# Interface swaps in a minibinder against a DUF469 family protein

The target is a DUF469 family protein from Burkholderiales.

Target sequence: MTDLLVLPPPKRSRSRRLRKKLHIGEFQVLGFDYELTWRVAPSIDVQDQFIDQLLENLVAPRALSLGGGVNCGFVAARRGSVTDADRAAFESWLGRWPDLAEIKVGPLRDAWYDEAP

Starting binder sequence: QEAFIEIELNFGGLDDLVDELKEKLSKDIEVEAEVIESSNGAEYVRIRFENPKTGNRWYVVFPYDEKDKMTIPFHFDLDDGDHSYRIEIVNLD

Predicted structure:
């Protein structure tokens, strides 16, 4: 199913339909990773509360999507790519969460392909 | 080396999504999904994965709109300590 990686023609000659299916060009999706270190291992209730607070304060207002846990994960947008402002808001909000000892929010990267910028 | 299980989801509702995930994931992983309405009125699906042996939990949160076909614009990785999964929710139509 995944023959998108090896195409002989230049990328600029690809049809819009193919670019959309491959998530390239104008259909590229960027997101960012996060990694969190907790002062004390969070209980199940704290984990659920943390994710619900993330949803209410960051994910829903900014139309984002999230996959991961309370220790690490990945954030993307519902449509298109996250922005540096989204990343900054995420980092700022996490920095105010009192139970976290360390917060690492990664640079924007391609959500579909393992390609370094 | 990490082995990924690619999961493509084609669901008509939340129960179908949960059933498909339970079928494709290890029997050790519990799956629950819930629609959550944020204070701004947007509805989100929250899927919670749990390995009860370790207590590890993972979450997937994405917008819920029954008129729009849902596509998470990325794949995400789930690792329960024994298994590795790459979960991709795509619009197949």
């Amino acid at each position: 199913m995944t023959d998108l990686l090896v195409l002989p023609p230049p990328k600029r000659s690809r049809s819009r339909r193919l670019r959309k299916k491959l998530h390239i060009g104008e259909f590229q999706v960027l997101g960012f990773d996060y990694e969190l270190t907790w002062r004390v291992a969070p209980s199940i209730d704290v984990q659920d509360q943390f994710i619900d607070q993330l949803l209410e304060n960051l994910v829903a207002p900014r139309a984002l999507s999230l996959g991961g846990g309370v220790n690490c994960g990945f954030v993307a947008a519902r449509r298109g790519s996250v922005t540096d402002a989204d990343r900054a808001a995420f980092e700022s909000w996490l920095g105010r969460w009192p139970d976290l000892a360390e917060i690492k929010v990664g640079p924007l990267r391609d959500a579909w392909y393992d390609e370094a910028p | 080396q990490e082995a990924f299980i690619e999961i493509e989801l084609n669901f008509g509702g939340l129960d179908d999504l949960v059933d498909e995930l339970k079928e494709k994931l290890s029997k050790d992983i519990e799956v629950e999904a819930e629609v959550i309405e944020s204070s701004n009125g947007a509805e989100y699906v929250r899927i919670r994965f749990e390995n009860p042996k370790t207590g590890n939990r993972w979450y997937v949160v994405f917008p819920y709109d029954e008129k729009d076909k849902m596509t998470i614009p990325f794949h995400f990785d789930l690792d329960d300590g024994d298994h590795s999964y790459r979960i991709e929710i795509v619009n197949l139509d």

All structures and binding outcomes here are computed predictions, not measurements.

## The binder's fourth strand and its neighbours

The first mutant changes binder Arg57 to Glu and Tyr59 to Gln, and is predicted to bind about as well as the starting design, which remains the reference. Position 57 gives up its salt bridge to target Asp48 but forms hydrogen bonds with target Ile44 and Gln47. Gln59 keeps the tyrosine's contacts with target Asp48 and Ile51 but loses its backbone pairing with target Gly68. The pose shifts, and the new contacts may offset the losses.

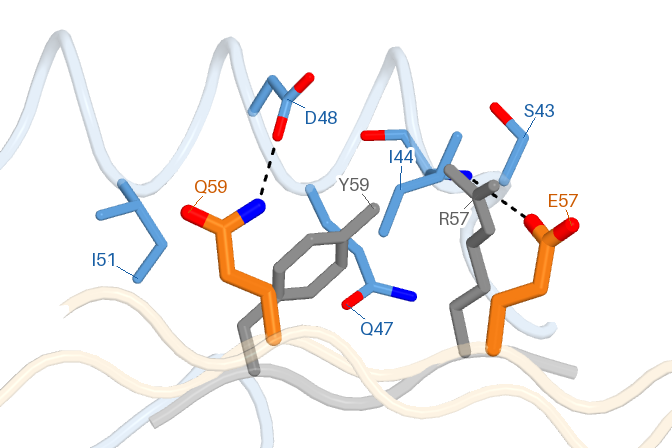
Binder Arg57 to Glu and Tyr59 to Gln, with the old binder laid onto the new pose, old side chains gray, new ones orange, and target residues including Ile44, Gln47, Asp48 and Ile51 blue. Only one of the repeated predictions is pictured each time, with dashes for its possible hydrogen bonds; only those that persist from model to model count as bonds in the text.

According to the prediction, the mutant with binder Phe62 to Thr and Ser84 to Met binds better than the reference. Phe62 only grazes target Ser65, whereas the small, polar threonine hydrogen-bonds to it. Position 84 has no lasting target contact, so Thr62 offers the more direct explanation, although neither swap is tested alone. Both are carried forward.

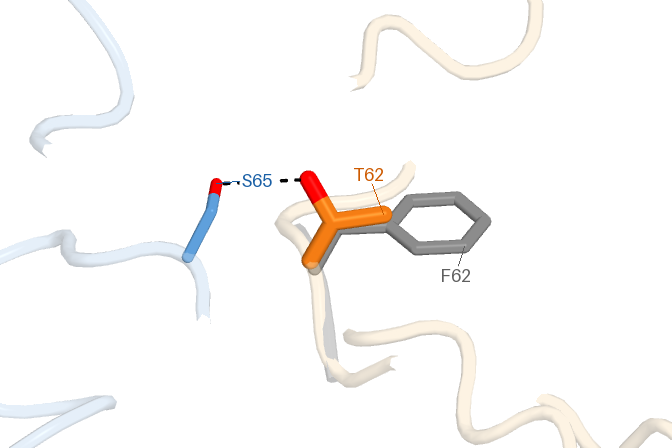
Binder Phe62 to Thr beside target Ser65.

For this binder, Tyr59 to Arg with Val60 to Lys is predicted to hinder binding severely. No reliable pose emerges, so the new contacts are unknown. In the reference, Tyr59 touches target Asp48, Ile51 and Gly68, and Val60 lies near target Leu66 and Gly67. Long, charged side chains may fit poorly along this largely uncharged stretch.

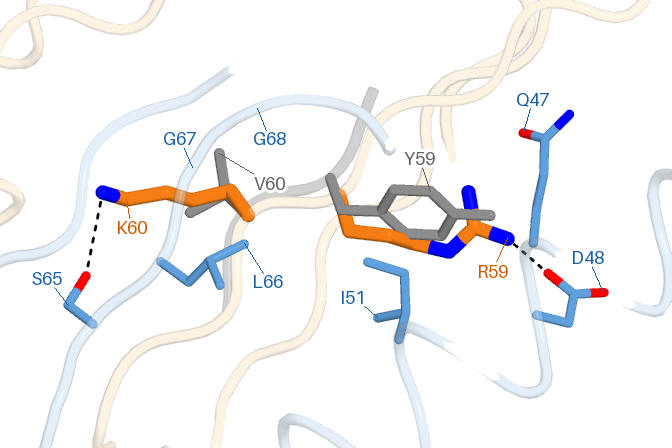
Binder Tyr59 to Arg and Val60 to Lys, with target Asp48, Ile51 and Ser65 through Gly68.

Binder Arg46 to Lys, Asn51 to Asp and Pro73 to Arg together give a predicted improvement on the reference. Lys46 preserves the salt bridge to target Asp52, and position 51 stays out of contact. Arg73 trades the proline's contacts with target Val29, Ser65 and Trp112 for a hydrogen bond to the backbone of target Ala111, despite the like charge of target Arg109 nearby. The pose shifts, bringing binder Trp58 against target Gly69 and Cys72, which may contribute to the gain. All three swaps join the reference.

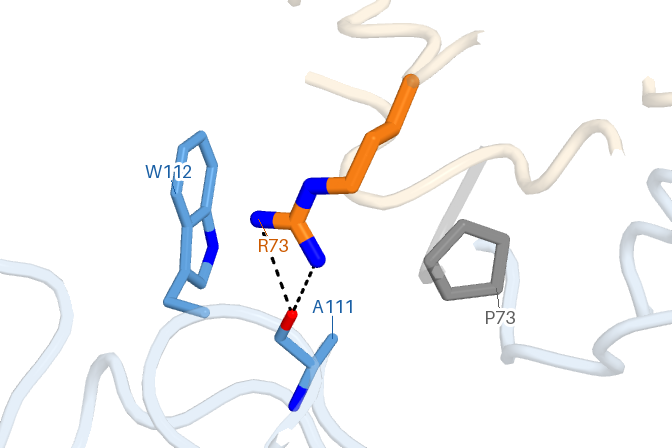
Binder Pro73 to Arg near target Ala111 and Trp112, with the old binder laid onto the new pose.

Binding is next examined for binder Glu6 to Asp, Val61 to Leu and Asp65 to Asn, and the computed result is approximate parity with the reference. Leu61 keeps the backbone pairing with target Leu66 and extends its packing beyond target Leu55 to Ile51, Val59 and Leu66. Asn65 loses the salt bridge to target Arg78, while position 6 still only brushes target Trp112. Added packing and lost charge pairing may cancel, and the swaps are not kept.

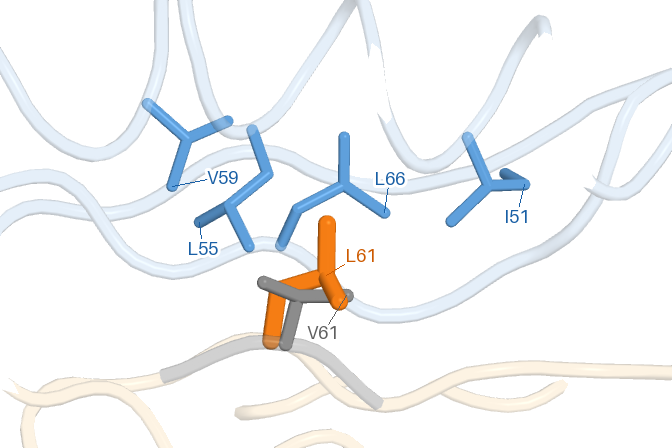
Binder Val61 to Leu among target Ile51, Leu55, Val59 and Leu66.

## The fifth strand and the margins of the interface

The mutant with binder Phe11 to Ser and Thr71 to Val is a stronger predicted binder than the reference. Position 11 makes no lasting target contact. Val71 rests against target Trp112 as threonine does, but its wholly nonpolar side chain may suit the indole ring better. Elsewhere, binder Arg86 gains a salt bridge to target Glu35, binder Ile87 meets target Gly67, and binder Asn91 hydrogen-bonds to target Ser65. The swaps' contributions cannot be separated, and both enter the reference.

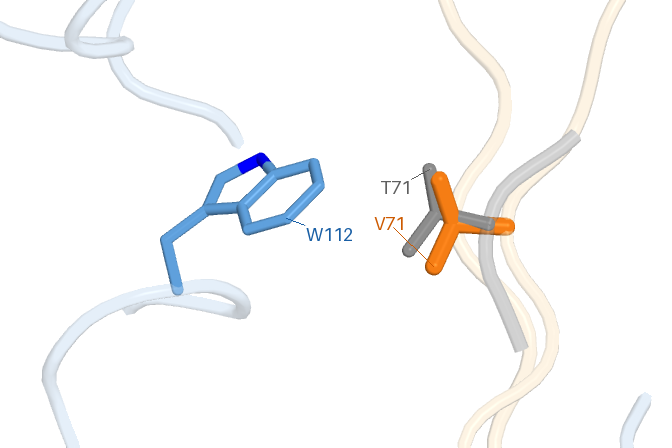
Binder Thr71 to Val beside target Trp112.

With Ala42 to Glu, Asn56 to Glu and Phe76 to Lys, the binder is predicted to bind far worse. None of these positions holds a target contact before or after. However, binder Tyr44 leaves target Leu55, and binder Trp58 leaves target Gly69 and Cys72, suggesting an indirect effect on how the sheet sits.

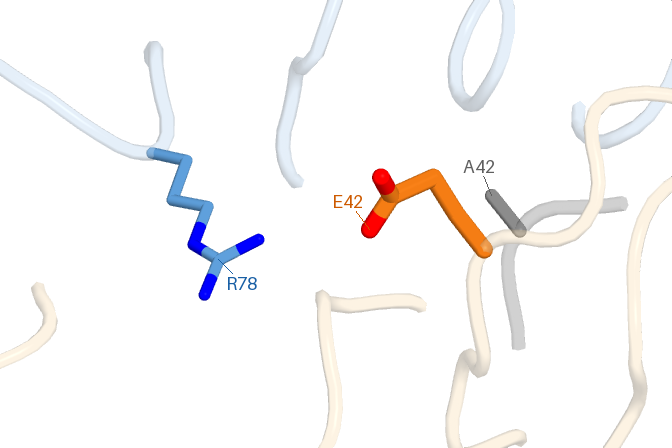
Binder Ala42 to Glu, with target Arg78.

According to the prediction, the mutant with binder Phe4 to Ile and Phe76 to Lys binds worse than the reference. Neither site engages the target, yet the same Trp58 packing disappears, along with the bridge from binder Arg86 to target Glu35. One or both phenylalanines may support the binder's own fold.

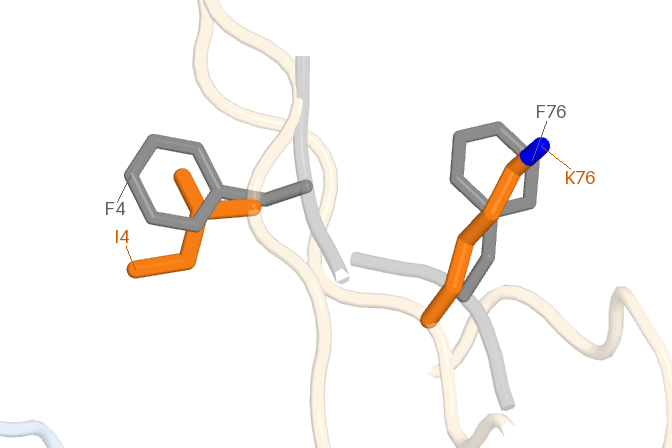
Binder Phe4 to Ile and Phe76 to Lys, with no target residue near enough to draw.

For this binder, Phe4 to Ile with Asp77 to Leu is expected to hinder binding. Neither position contacts the target, so local contacts do not explain the result. Salt bridges nevertheless vanish elsewhere, from binder Arg48, Asp65 and Asp68 to target Asp48, Arg78 and Arg79, respectively.

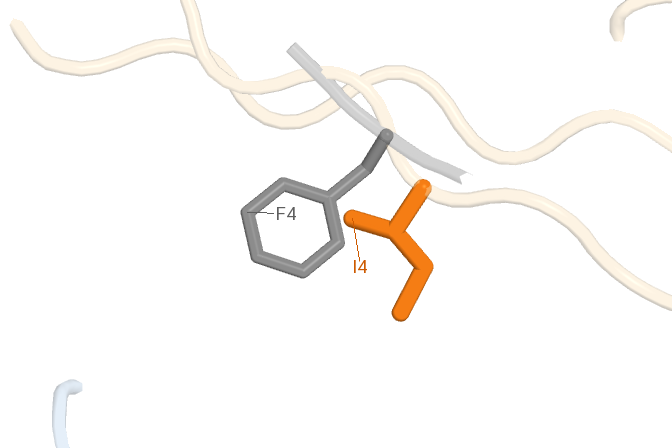
Binder Phe4 to Ile, with no target residue within drawing range.

Binder Trp58 to Tyr with Gly81 to Leu gives a large predicted regression from the reference. The broad tryptophan ring covers target Gly68, Gly69 and Cys72, whereas tyrosine scarcely reaches target Gly68. Glycines leave the backbone exposed, which plausibly suits a large, flat ring. Leu81 has no lasting target contact but may strain its loop, so the loss cannot be assigned to position 58 alone.

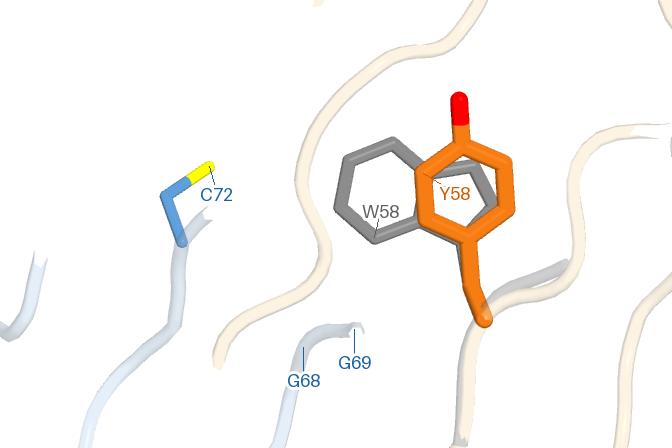
Binder Trp58 to Tyr beside target Gly68, Gly69 and Cys72.

When binder Val61 to Leu is examined with Asp77 to Leu, the computed result is a large loss relative to the reference. Leu61 adds target Ile51 to the valine's contacts, and position 77 remains out of contact. Binder Trp58 loses target Gly69 and Cys72, and binder Asp65 loses its bridge to target Arg78. Because Leu61 is tolerated in an earlier combination, Leu77 is the likelier cause.

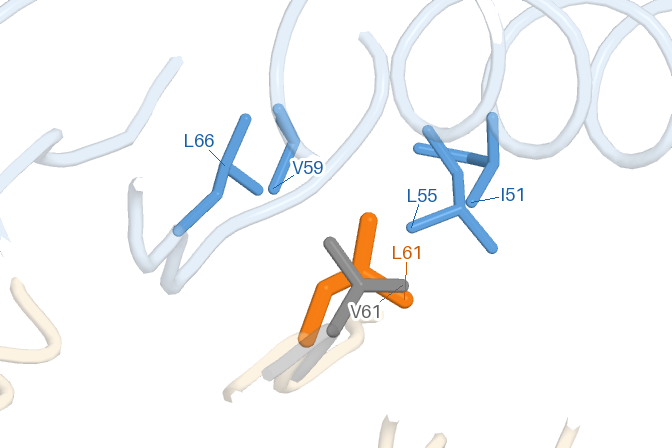
Binder Val61 to Leu, with target Ile51, Leu55, Val59 and Leu66.

The mutant with binder Asp77 to Leu and Asp80 to Lys is a far weaker predicted binder than the reference. Neither site contacts the target steadily, but the bridges from binder Asp65 to target Arg78 and from binder Arg86 to target Glu35 break. Replacing the aspartates may disturb the binder's local shape or charge balance.

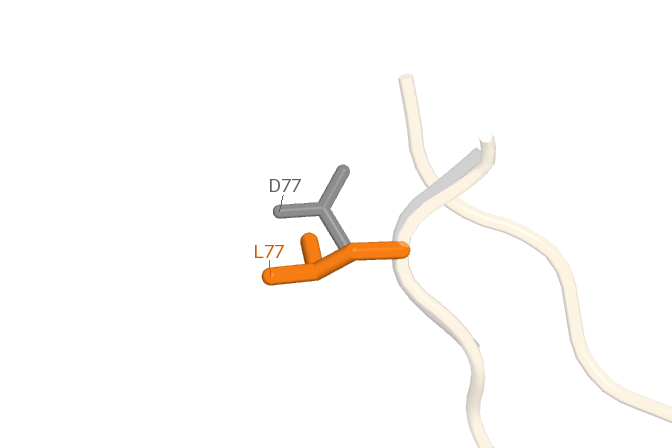
Binder Asp77 to Leu, with no target residue close enough to show.

With Phe76 to Lys and Asp80 to Lys, the binder is predicted to bind much worse. Position 76 still has no target partner, and Lys80 gains only a glancing contact with target Glu35. Binder Trp58 loses packing, and binder Arg73 loses its hydrogen bond to target Ala111, again suggesting an indirect effect.

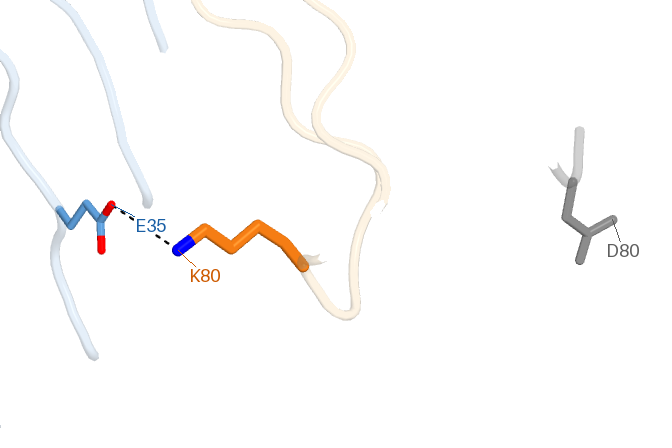
Binder Asp80 to Lys near target Glu35, with the old binder laid onto the new pose.

According to the prediction, combining binder Ala42 to Glu, Val61 to Leu and Gly81 to Leu gives worse binding than the reference. Leu61 again reaches target Ile51, while positions 42 and 81 stay out of contact. Binder Arg48 and Arg86 lose their bridges to target Asp48 and Glu35, respectively, which may outweigh the extra packing.

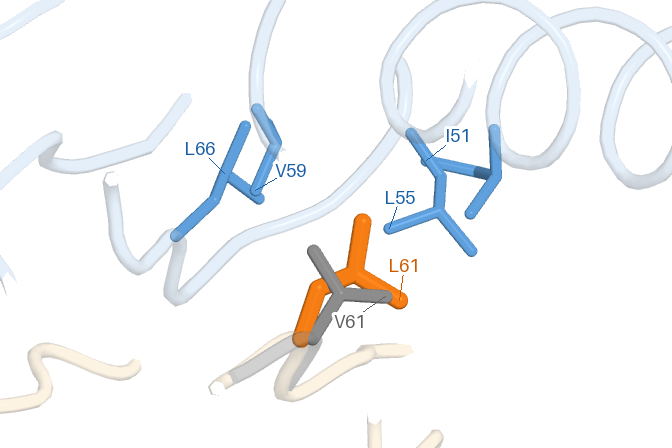
Binder Val61 to Leu near target Ile51, Leu55, Val59 and Leu66.

For this binder, Ala42 to Glu, Phe76 to Lys and Asp77 to Leu together greatly hinder modelled binding. None contacts the target steadily, yet binder Trp58 loses packing and binder Arg86 parts from target Glu35. Each swap also appears in other weakened mutants, so no single cause can be identified.

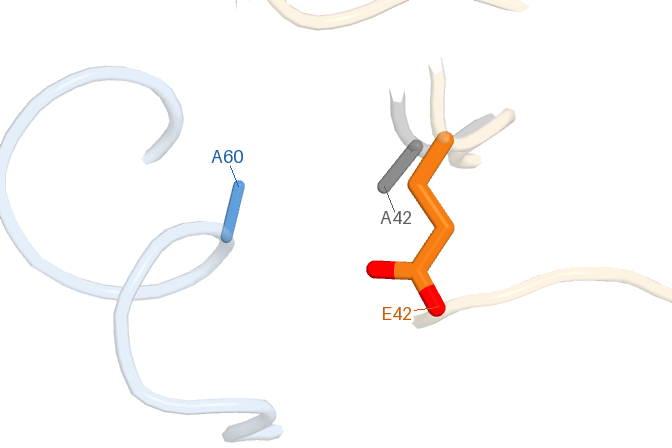
Binder Ala42 to Glu, with target Ala60.

## The sixth strand and the sheet's contacts with the target helix and strand

Binder Ile87 to Val with Asn91 to Tyr gives a predicted regression from the reference. Position 87 exchanges packing against target Gly67 for a backbone hydrogen bond with target Gly68. Tyr91 still hydrogen-bonds to target Ser65 and lies against target Ala77 and Arg78, but lacks the asparagine's bond to the Ala77 backbone. Binder Asp65 and Asp68 lose bridges to target Arg78 and Arg79, respectively, perhaps because the bulkier ring disturbs that loop.

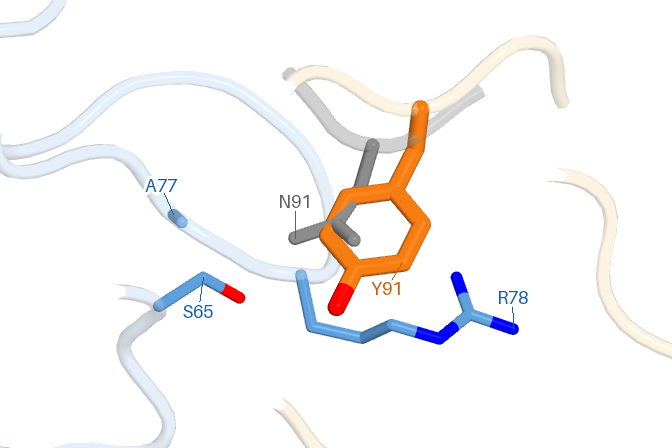
Binder Asn91 to Tyr beside target Ser65, Ala77 and Arg78.

For binder Arg48 to Leu with Arg57 to Val, the computed result is near parity with the reference, which is retained. Neither new residue can form the arginines' salt bridges with target Asp48, and Val57 only skims target Ile44. Binder Tyr59 also releases target Asp48 but gains contacts with target Leu66, Gly68 and Gly69. Charge pairing at this part of the helix therefore appears replaceable.

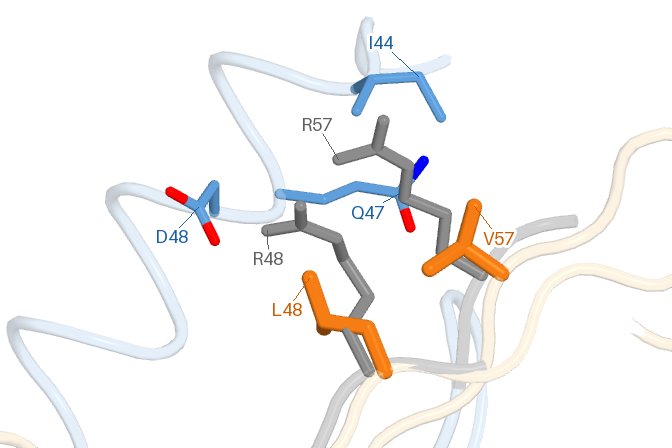
Binder Arg48 to Leu and Arg57 to Val near target Ile44, Gln47 and Asp48.

The mutant with binder Lys46 to Gly and Val71 to Lys is a much weaker predicted binder than the reference. Gly46 cannot bridge to target Asp52, and Lys71 loses the valine's packing against target Trp112. Glycine may also loosen the strand, and either swap could account for the loss.

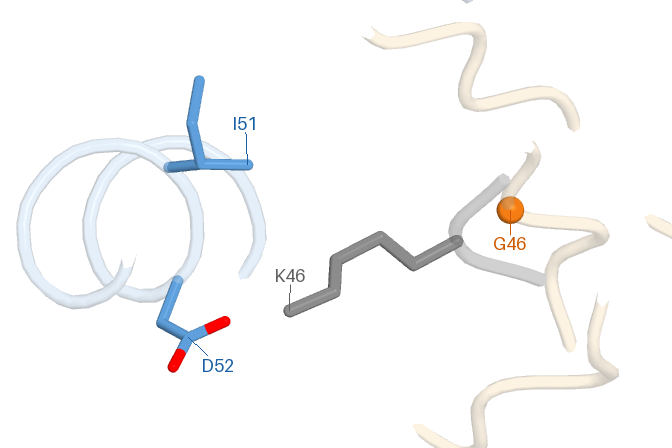
Binder Lys46 to Gly near target Ile51 and Asp52.

With Val60 to Arg and Pro63 to Glu, the binder is predicted to bind far worse. Where valine makes only slight contact, Arg60 hydrogen-bonds to target Ser65 and the Leu66 backbone. Glu63 keeps the proline's packing against target Arg78 and adds a backbone hydrogen bond. However, binder Tyr44 loses its bond to target Leu64, and binder Trp58 leaves target Gly69 and Cys72, so the new bonds may come at the expense of the wider fit.

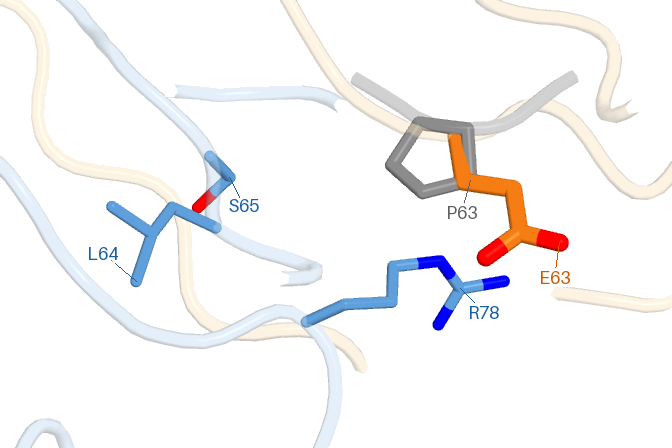
Binder Pro63 to Glu, with target Leu64, Ser65 and Arg78.

## The whole interface

The best design overall carries Phe11 to Ser, Arg46 to Lys, Asn51 to Asp, Phe62 to Thr, Thr71 to Val, Pro73 to Arg and Ser84 to Met. It is predicted to bind far better than the starting design, with a confidently modelled interface.

Final binder sequence: QEAFIEIELNSGGLDDLVDELKEKLSKDIEVEAEVIESSNGAEYVKIRFEDPKTGNRWYVVTPYDEKDKMVIRFHFDLDDGDHMYRIEIVNLD

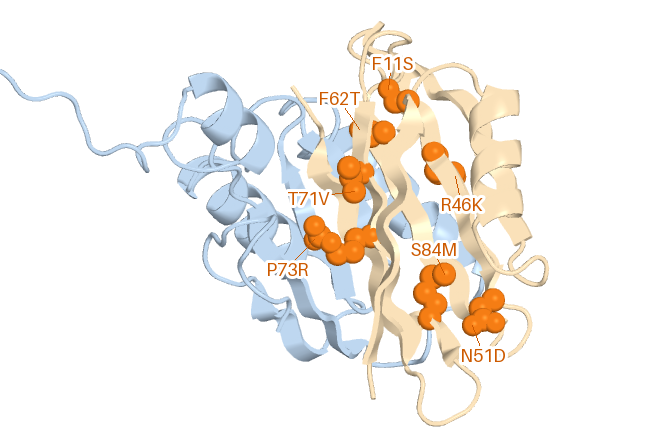
The whole final complex, with the target pale blue, the binder pale orange, and side chains that differ from the start as orange spheres.

The predictions favor a binder whose fourth strand pairs with the target backbone, binder Tyr59 with target Gly68 and binder Val61 with target Leu66. Around this pairing, they favor a broad aromatic at binder position 58 over target Gly68, Gly69 and Cys72, and small hydrogen-bonding residues at binder positions 62 and 91 beside target Ser65. Binder Ile36, Tyr44 and Val61 supply hydrophobic cover for target Leu55, with no evident benefit from enlarging position 61.

Farther out, the favored design places nonpolar Val71 against target Trp112 and Arg73 within hydrogen-bonding reach of the target Ala111 backbone. It matches charges through a basic residue at position 46 for target Asp52, Arg86 for target Asp33 and Glu35, and acidic residues at 65 and 68 for the target loop bearing Arg78 and Arg79. Salt bridges to target Asp48 appear dispensable.

The predictions disfavor combinations that put a long, basic residue at binder position 60, shrink Trp58, enlarge Asn91, or remove the contacts at 46 and 71 together. They also disfavor every mutant carrying binder Ile4, Glu42, Lys76, Leu77, Lys80 or Leu81, although these residues make little or no target contact. Because the swaps always come in groups, each single-position preference remains an inference, but the overall pattern favors preserving both the contact residues and the scaffold that positions them.